# Minibinder design against an Actinomycetes phospholipase D-like domain-containing protein

Target sequence: MRTKPRNGLAIGDLLAAVLLSELCAPSAELWLVSGWLTDIPVLNNQTGQYDALVGEQRRSHLLLTDVLATIADRGAELHVAIRQVDHNERFAQRIIDRVDRGKVSVYRGADLHEKFLVGDDWLMKGSMNFTWNGVQVNEEHIDLEVGRQNAAQQRLELRTRWIEVE

Starting binder sequence: MSEEELEKKAEEAKEKIKKAFKESEKNGGGFDSDFFDKIVKIFRDTVADLDGEDAIKILKMLKFPILDLVAFFIEN

Modelled complex:
């Protein structure tokens, strides 16, 4: 891989692009896994640019929970696995409040080290946390795998770990 | 609008998205705010005269072009 200019490139921009693709055609099953999760702004909506995709009454900046709630409202089964720390409870509370009952499940673990987002046909993973600093400084490595097989395998492992124990 | 016409509009939008990305990457940007503004404009221009059902069909056709650009950018 040649060195790309990644100075100033926020992981949030890559996340925004993946979320934009989900707003175009939502996955049936979507997992967000993170040890440190902040409700970051992901889409600039100052002029209502995304209103056709997300609906009216959206803020000038769409936060991660705004976009995830829209995706869940459009049929996605949303699963959020987080480390059990106070910081993450604000995100958990927001997503539970914003998403219809039965469309989001939140799981808490003490030793959660994985950091990824996975849908039906893609898997985005890396060593970053979803934080303002991690997004802005771009200190983490990130990878996106497009394809149904790897995504399905990851979702199967997540279901085994977080759902089948219930 | 007919399926053939929607597919043609979607292909035109895909090409505009690819072109906008190449221009952004040439200038060292990639997935920056200027690129996203261009994408939103392409979406708006493409669906400006469509009803909501046809607009949704075109947006579904644009999901994988976007994902492929992200994957390409990450690897290159």

The site on this phospholipase D-like protein centres on a largely hydrophobic helix running from Asp13 to Cys24. It is flanked by the target's Gln49–Tyr50 loop and by strands carrying Trp122 and Ile142 to Val146. The 76-residue binder covers it with helices 2 and 3 and a loop. All structures and binding outcomes here come from computation, not experiment.

## Round 1

Binder loop residue Asp32, which grazes target Asp13, is mutated to Leu. The variant ranks far worse than the starting design, which remains the current lead. No reliable complex emerges, and the loop may need a polar side chain here.

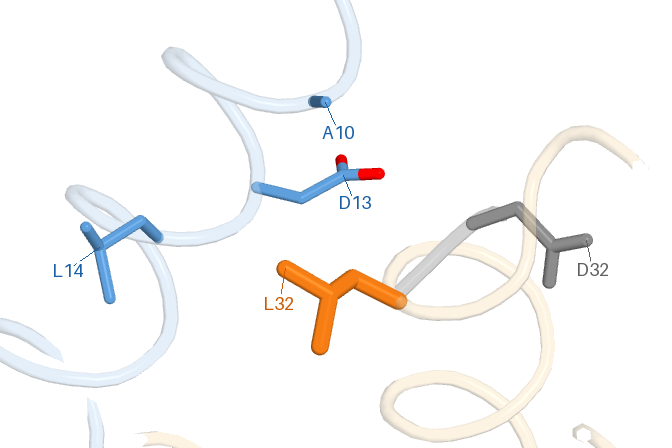
Asp32 to Leu near target Ala10, Asp13 and Leu14, with the old side chain gray, the new one orange and target residues blue. These views use one predicted model apiece and draw its polar contacts as dashes; the description keeps to bonds found in a majority of the models.

## Round 2

In the same binder loop, Phe31 rests on target Leu14 and Ala17 and is changed to Met. By the model, this variant is much less likely to bind, and it is dropped. Its placement is uncertain, but flexible Met may cover this hydrophobic patch less well than a ring.

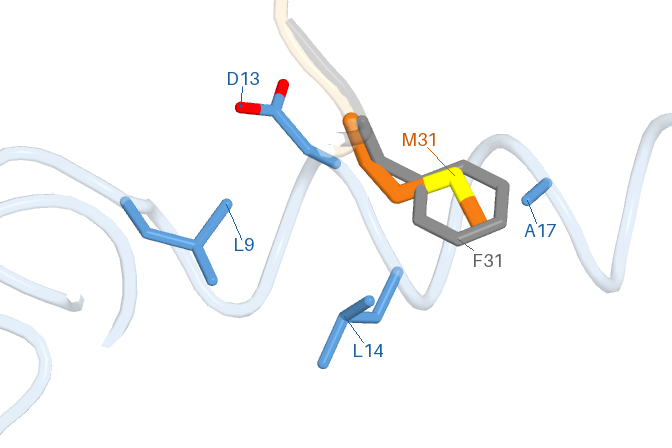
Phe31 to Met, overlaid on the earlier pose, with target Leu14 and Ala17.

## Round 3

Asp68, in binder helix 3, lightly contacts target Val146. Mutating it to Arg is expected to hurt badly, so Asp stays. The model cannot place the variant confidently, and such a marginal contact does not explain the loss.

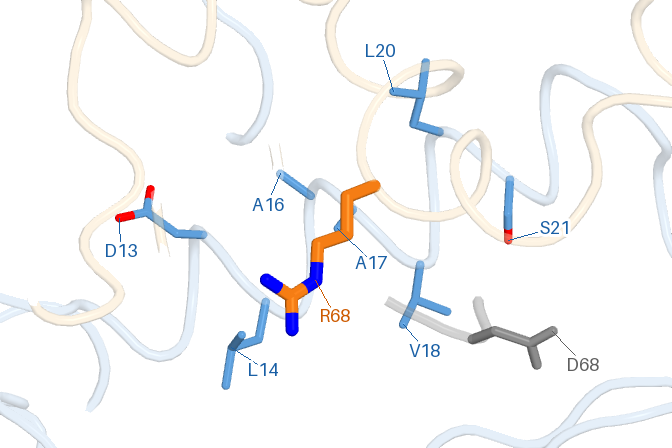
Asp68 to Arg, overlaid on the earlier pose, with target Ala17, Val18 and Ser21.

## Round 4

Binder helix 2 takes two mutations, Phe36 to Val and Arg44 to Leu. Phe36 covers target Asp13, Ala16 and Ala17, while Arg44 touches Gln49 and hydrogen-bonds to the Gly48 backbone. The pair ranks worse and is discarded. With no dependable structure, either lost bulk or the lost hydrogen bond could be responsible.

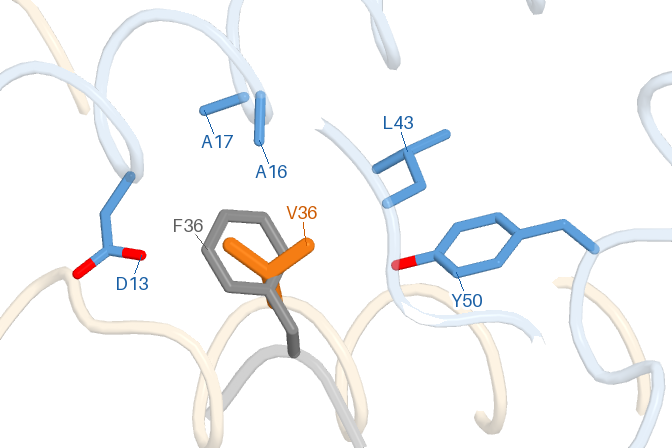
Phe36 to Val beside target Asp13, Ala16 and Ala17.

## Round 5

Phe43 to Tyr alters a helix 2 residue of the binder that sits against target Leu20, Cys24 and Leu53. The mutation is expected to reduce affinity sharply and is not kept. The binding mode is unresolved, but this nonpolar patch probably accommodates the added hydroxyl poorly.

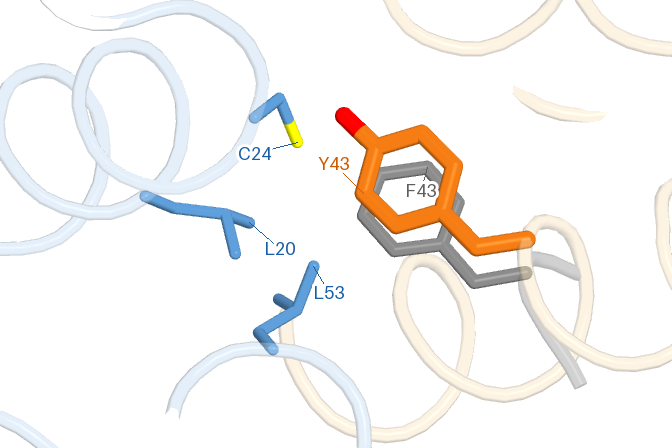
Phe43 to Tyr with target Leu20, Cys24 and Leu53.

## Round 6

Binder Arg44, the partner of target Gly48 and Gln49, becomes Thr. Binder Ile74, which lies on target Leu14 and Ile142 to Leu144, becomes Gln. The model finds this design less likely to bind, leaving the current lead unchanged. No firm pose results. Polar Gln may suit that hydrophobic surface poorly, though its effect cannot be separated from that of Thr44.

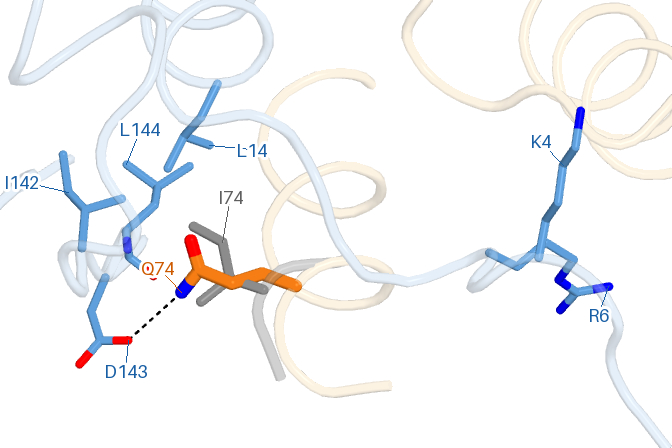
Ile74 to Gln near target Leu14, Ile142, Asp143 and Leu144.

## Round 7

Phe31 to Met returns, now with Phe64 to Arg. Binder Phe31 contacts target Leu14 and Ala17, and Phe64, in helix 3, contacts target Asp121 and Val146. The variant ranks about level with the current lead and does not replace it.

Met31 only brushes target Asp13 and Ala17, and Arg64 retains Val146. Binder Leu67 trades target Val18 for Val146, while Phe73 and Ile74 lose target Leu14 and Asp143, respectively. Since Met31 alone ranks far worse, Arg64 appears to compensate. Its charge could suit this acidic neighbourhood, but no salt bridge appears.

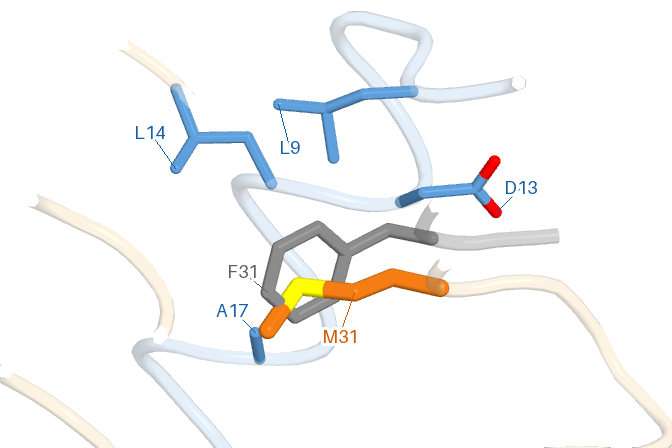
Phe31 to Met with target Leu9, Asp13, Leu14 and Ala17.

## Round 8

The binder's helix 3 receives Lys60 to Arg and Leu67 to Tyr. Lys60 touches target Ala25, and Leu67 nestles among target Val18, Ser21 and Trp122. Together the mutations are expected to hurt severely, and neither is retained. The complex is poorly defined. Crowding by Tyr is plausible, but Arg60 may also contribute.

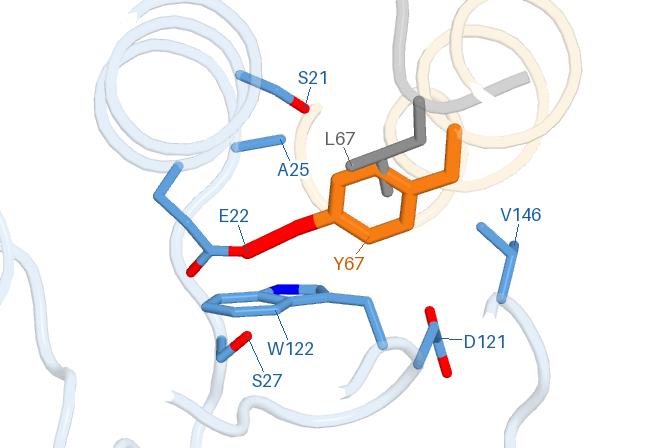
Leu67 to Tyr near target Ser21, Trp122 and Val146.

## Round 9

Binder Phe31, over target Leu14 and Ala17, is next replaced by Asn. This ranks far worse, so Phe remains. Although the model settles on no pose, the result and that of Met alone suggest a preference for a large hydrophobic ring.

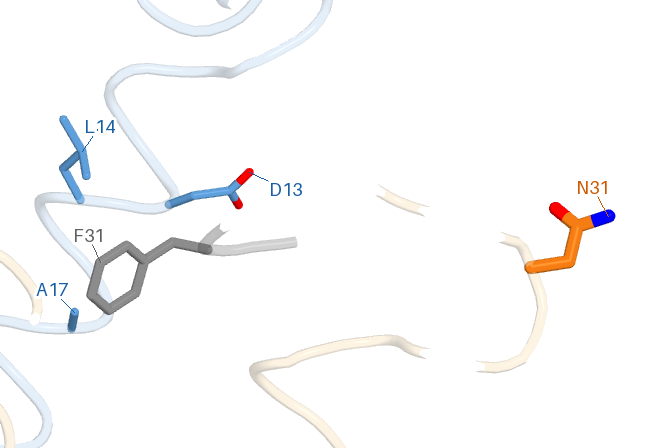
Phe31 to Asn, overlaid on the earlier pose, with target Asp13, Leu14 and Ala17.

## Round 10

Asp68 to Asn revisits the binder position that skims target Val146. The mutation is expected to enhance affinity, and the variant becomes the current lead.

Asn68 makes the same light contact, but binder Glu75 no longer lies close to the like charge of target Asp143. Removing a negative charge may ease repulsion from the acidic target. Unlike Arg, Asn does so with almost no change in size.

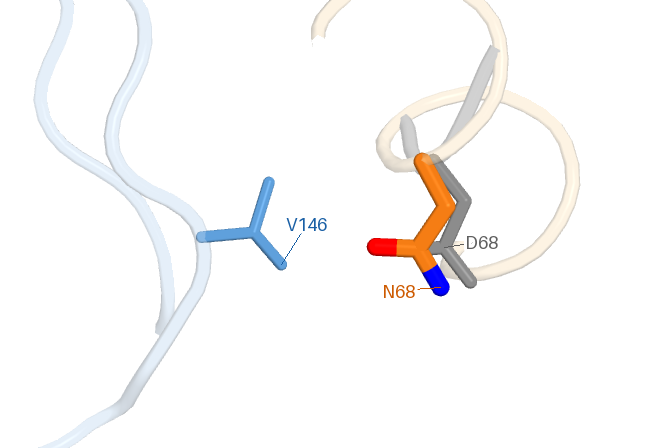
Asp68 to Asn beside target Val146.

## Round 11

Lys63, in binder helix 3, is changed to His. The Lys lies along target Ser21 and Ala25, forms a salt bridge with Glu22 and hydrogen-bonds to the Ala25 backbone. By the model, the variant is far less likely to bind than the Asn68 design, which stays. No trustworthy pose is found, and the shorter, mostly neutral His probably cannot sustain those polar interactions.

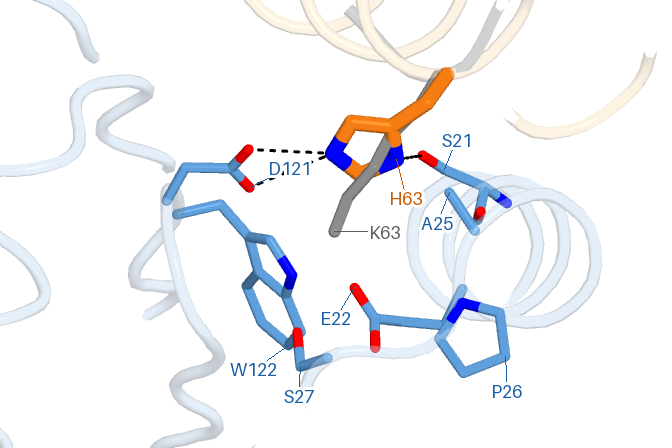
Lys63 to His with target Ser21, Glu22 and Ala25.

## Round 12

Binder Ile66 leans on target Leu20 and Ser21 from helix 3 and is shortened to Val. A large drop in affinity is predicted, and Ile is kept. The docking is uncertain, but losing one carbon may loosen packing against the target helix.

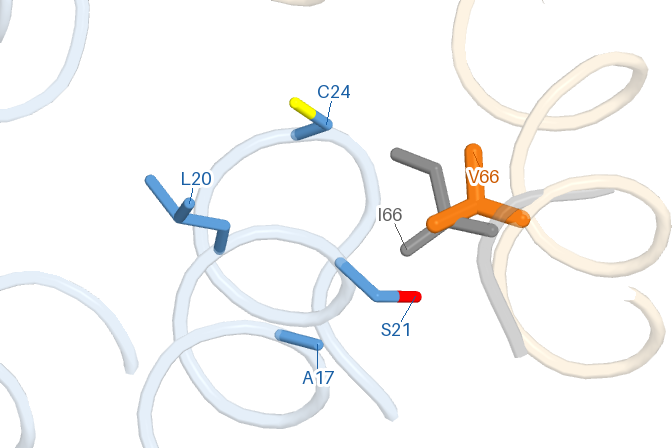
Ile66 to Val near target Ala17, Leu20 and Ser21.

## Round 13

Binder Lys63, which pairs with target Glu22 and the Ala25 backbone, is mutated to Tyr. The design ranks far worse and is set aside. It has no reliable pose, and an uncharged ring presumably cannot stand in for the salt bridge.

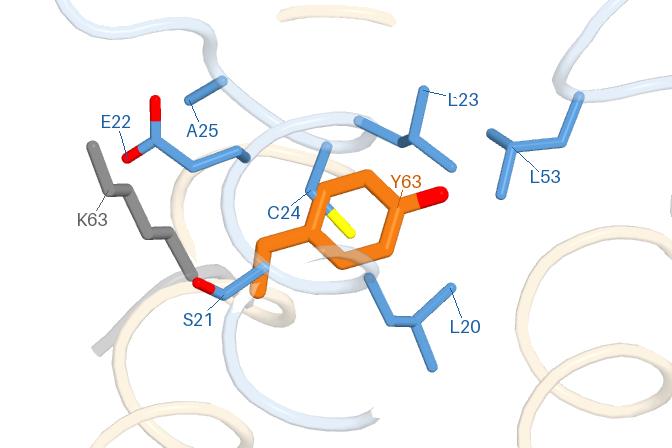
Lys63 to Tyr, overlaid on the earlier pose, with target Ser21, Glu22 and Ala25.

## Round 14

Lys63 to Arg keeps a positive charge at the binder position facing target Glu22 and Ala25. This is expected to hurt greatly, so Lys stays. The complex again cannot be placed with confidence. Taken with His and Tyr, the result suggests that the slender shape of Lys matters as well as its charge.

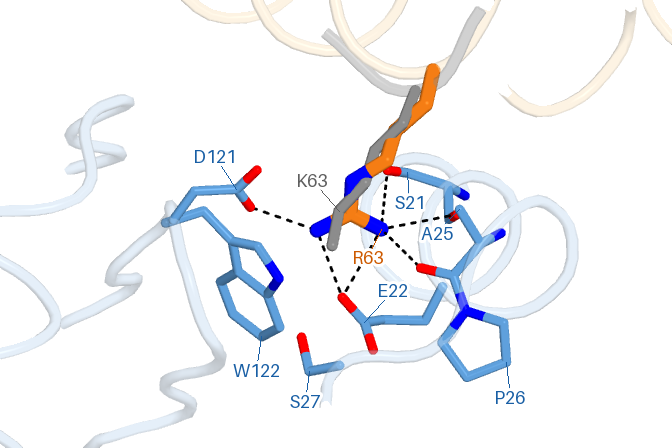
Lys63 to Arg with target Glu22, Ala25 and Ser27.

## Round 15

Phe36 to Met and Val40 to Thr are combined in binder helix 2. In the current lead, Phe36 contacts target Ala16, Ala17 and Leu20, and Val40 contacts target Gln49 and Tyr50. The variant is far more likely to bind, by the model, and becomes the current lead.

Met36 covers target Asp13, Ala16 and Ala17, and Thr40 keeps the partners of Val. Binder Leu59, Ile66 and Ile74 gain contacts with target Leu53, Ala17 and Ile142, respectively. Flexible Met may let the helices settle closer, and Thr may suit the partly polar target loop, but neither is tested alone.

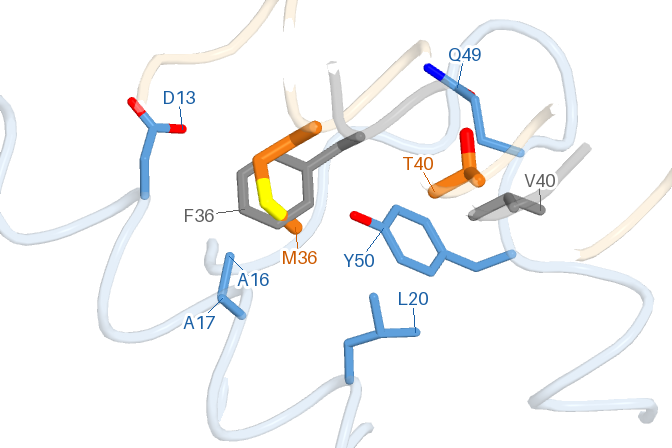
Phe36 to Met and Val40 to Thr with target Ala16, Ala17, Gln49 and Tyr50.

## Round 16

Binder Phe43, now touching target Leu20 and Cys24, is mutated to Ile. The design ranks better and takes over as the current lead.

Ile43 contacts only target Leu20, against which binder Ile39 and Ile66 now also pack. A compact nonpolar side chain probably lets its neighbours close in, which the larger, more polar Tyr would not.

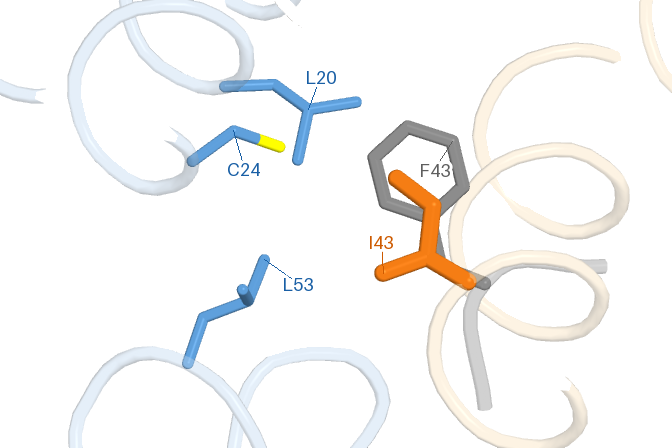
Phe43 to Ile with target Leu20, Cys24 and Leu53.

## Best design and the target's preferences

The best design carries Phe36 to Met, Val40 to Thr, Phe43 to Ile and Asp68 to Asn. It ranks far better than the start, and its interface is predicted with confidence.

Final binder sequence: MSEEELEKKAEEAKEKIKKAFKESEKNGGGFDSDFMDKITKIIRDTVADLDGEDAIKILKMLKFPILNLVAFFIEN

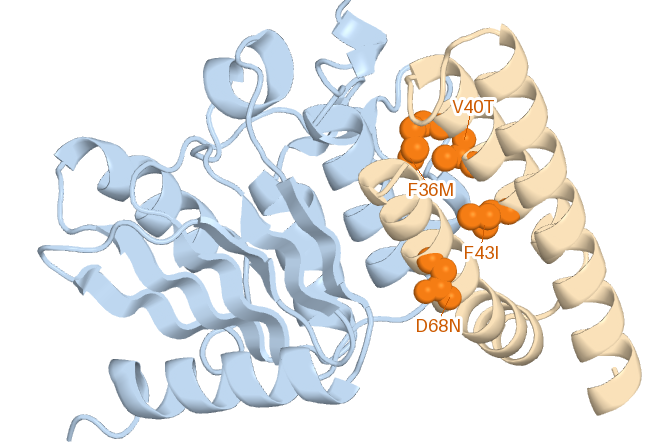
The final complex, with the target pale blue, the binder pale orange and side chains that differ from the start as orange spheres.

The predictions favor close hydrophobic coverage of the target helix. On the binder, that means Phe31 over target Leu14 and Ala17, Ile43 and Ile66 around target Leu20, and Met36 over target Ala16 and Ala17, paired with Thr40 at the Gln49–Tyr50 loop. Binder Leu67, Val70 and Ile74 extend the nonpolar face onto the target strands, though none is varied alone.

Among polar positions, the model favors binder Lys63, which bridges to target Glu22 and hydrogen-bonds to Ala25 and Ser27, and a small neutral Asn at 68. Binder Asp37 also hydrogen-bonds to target Gln49 in the final complex.

The predictions argue against replacing binder Lys63, even with Arg, shortening Ile66, or giving up the Phe31 ring without a compensating change. They also disfavor Leu at binder position 32, Tyr at 43 and Arg at 68.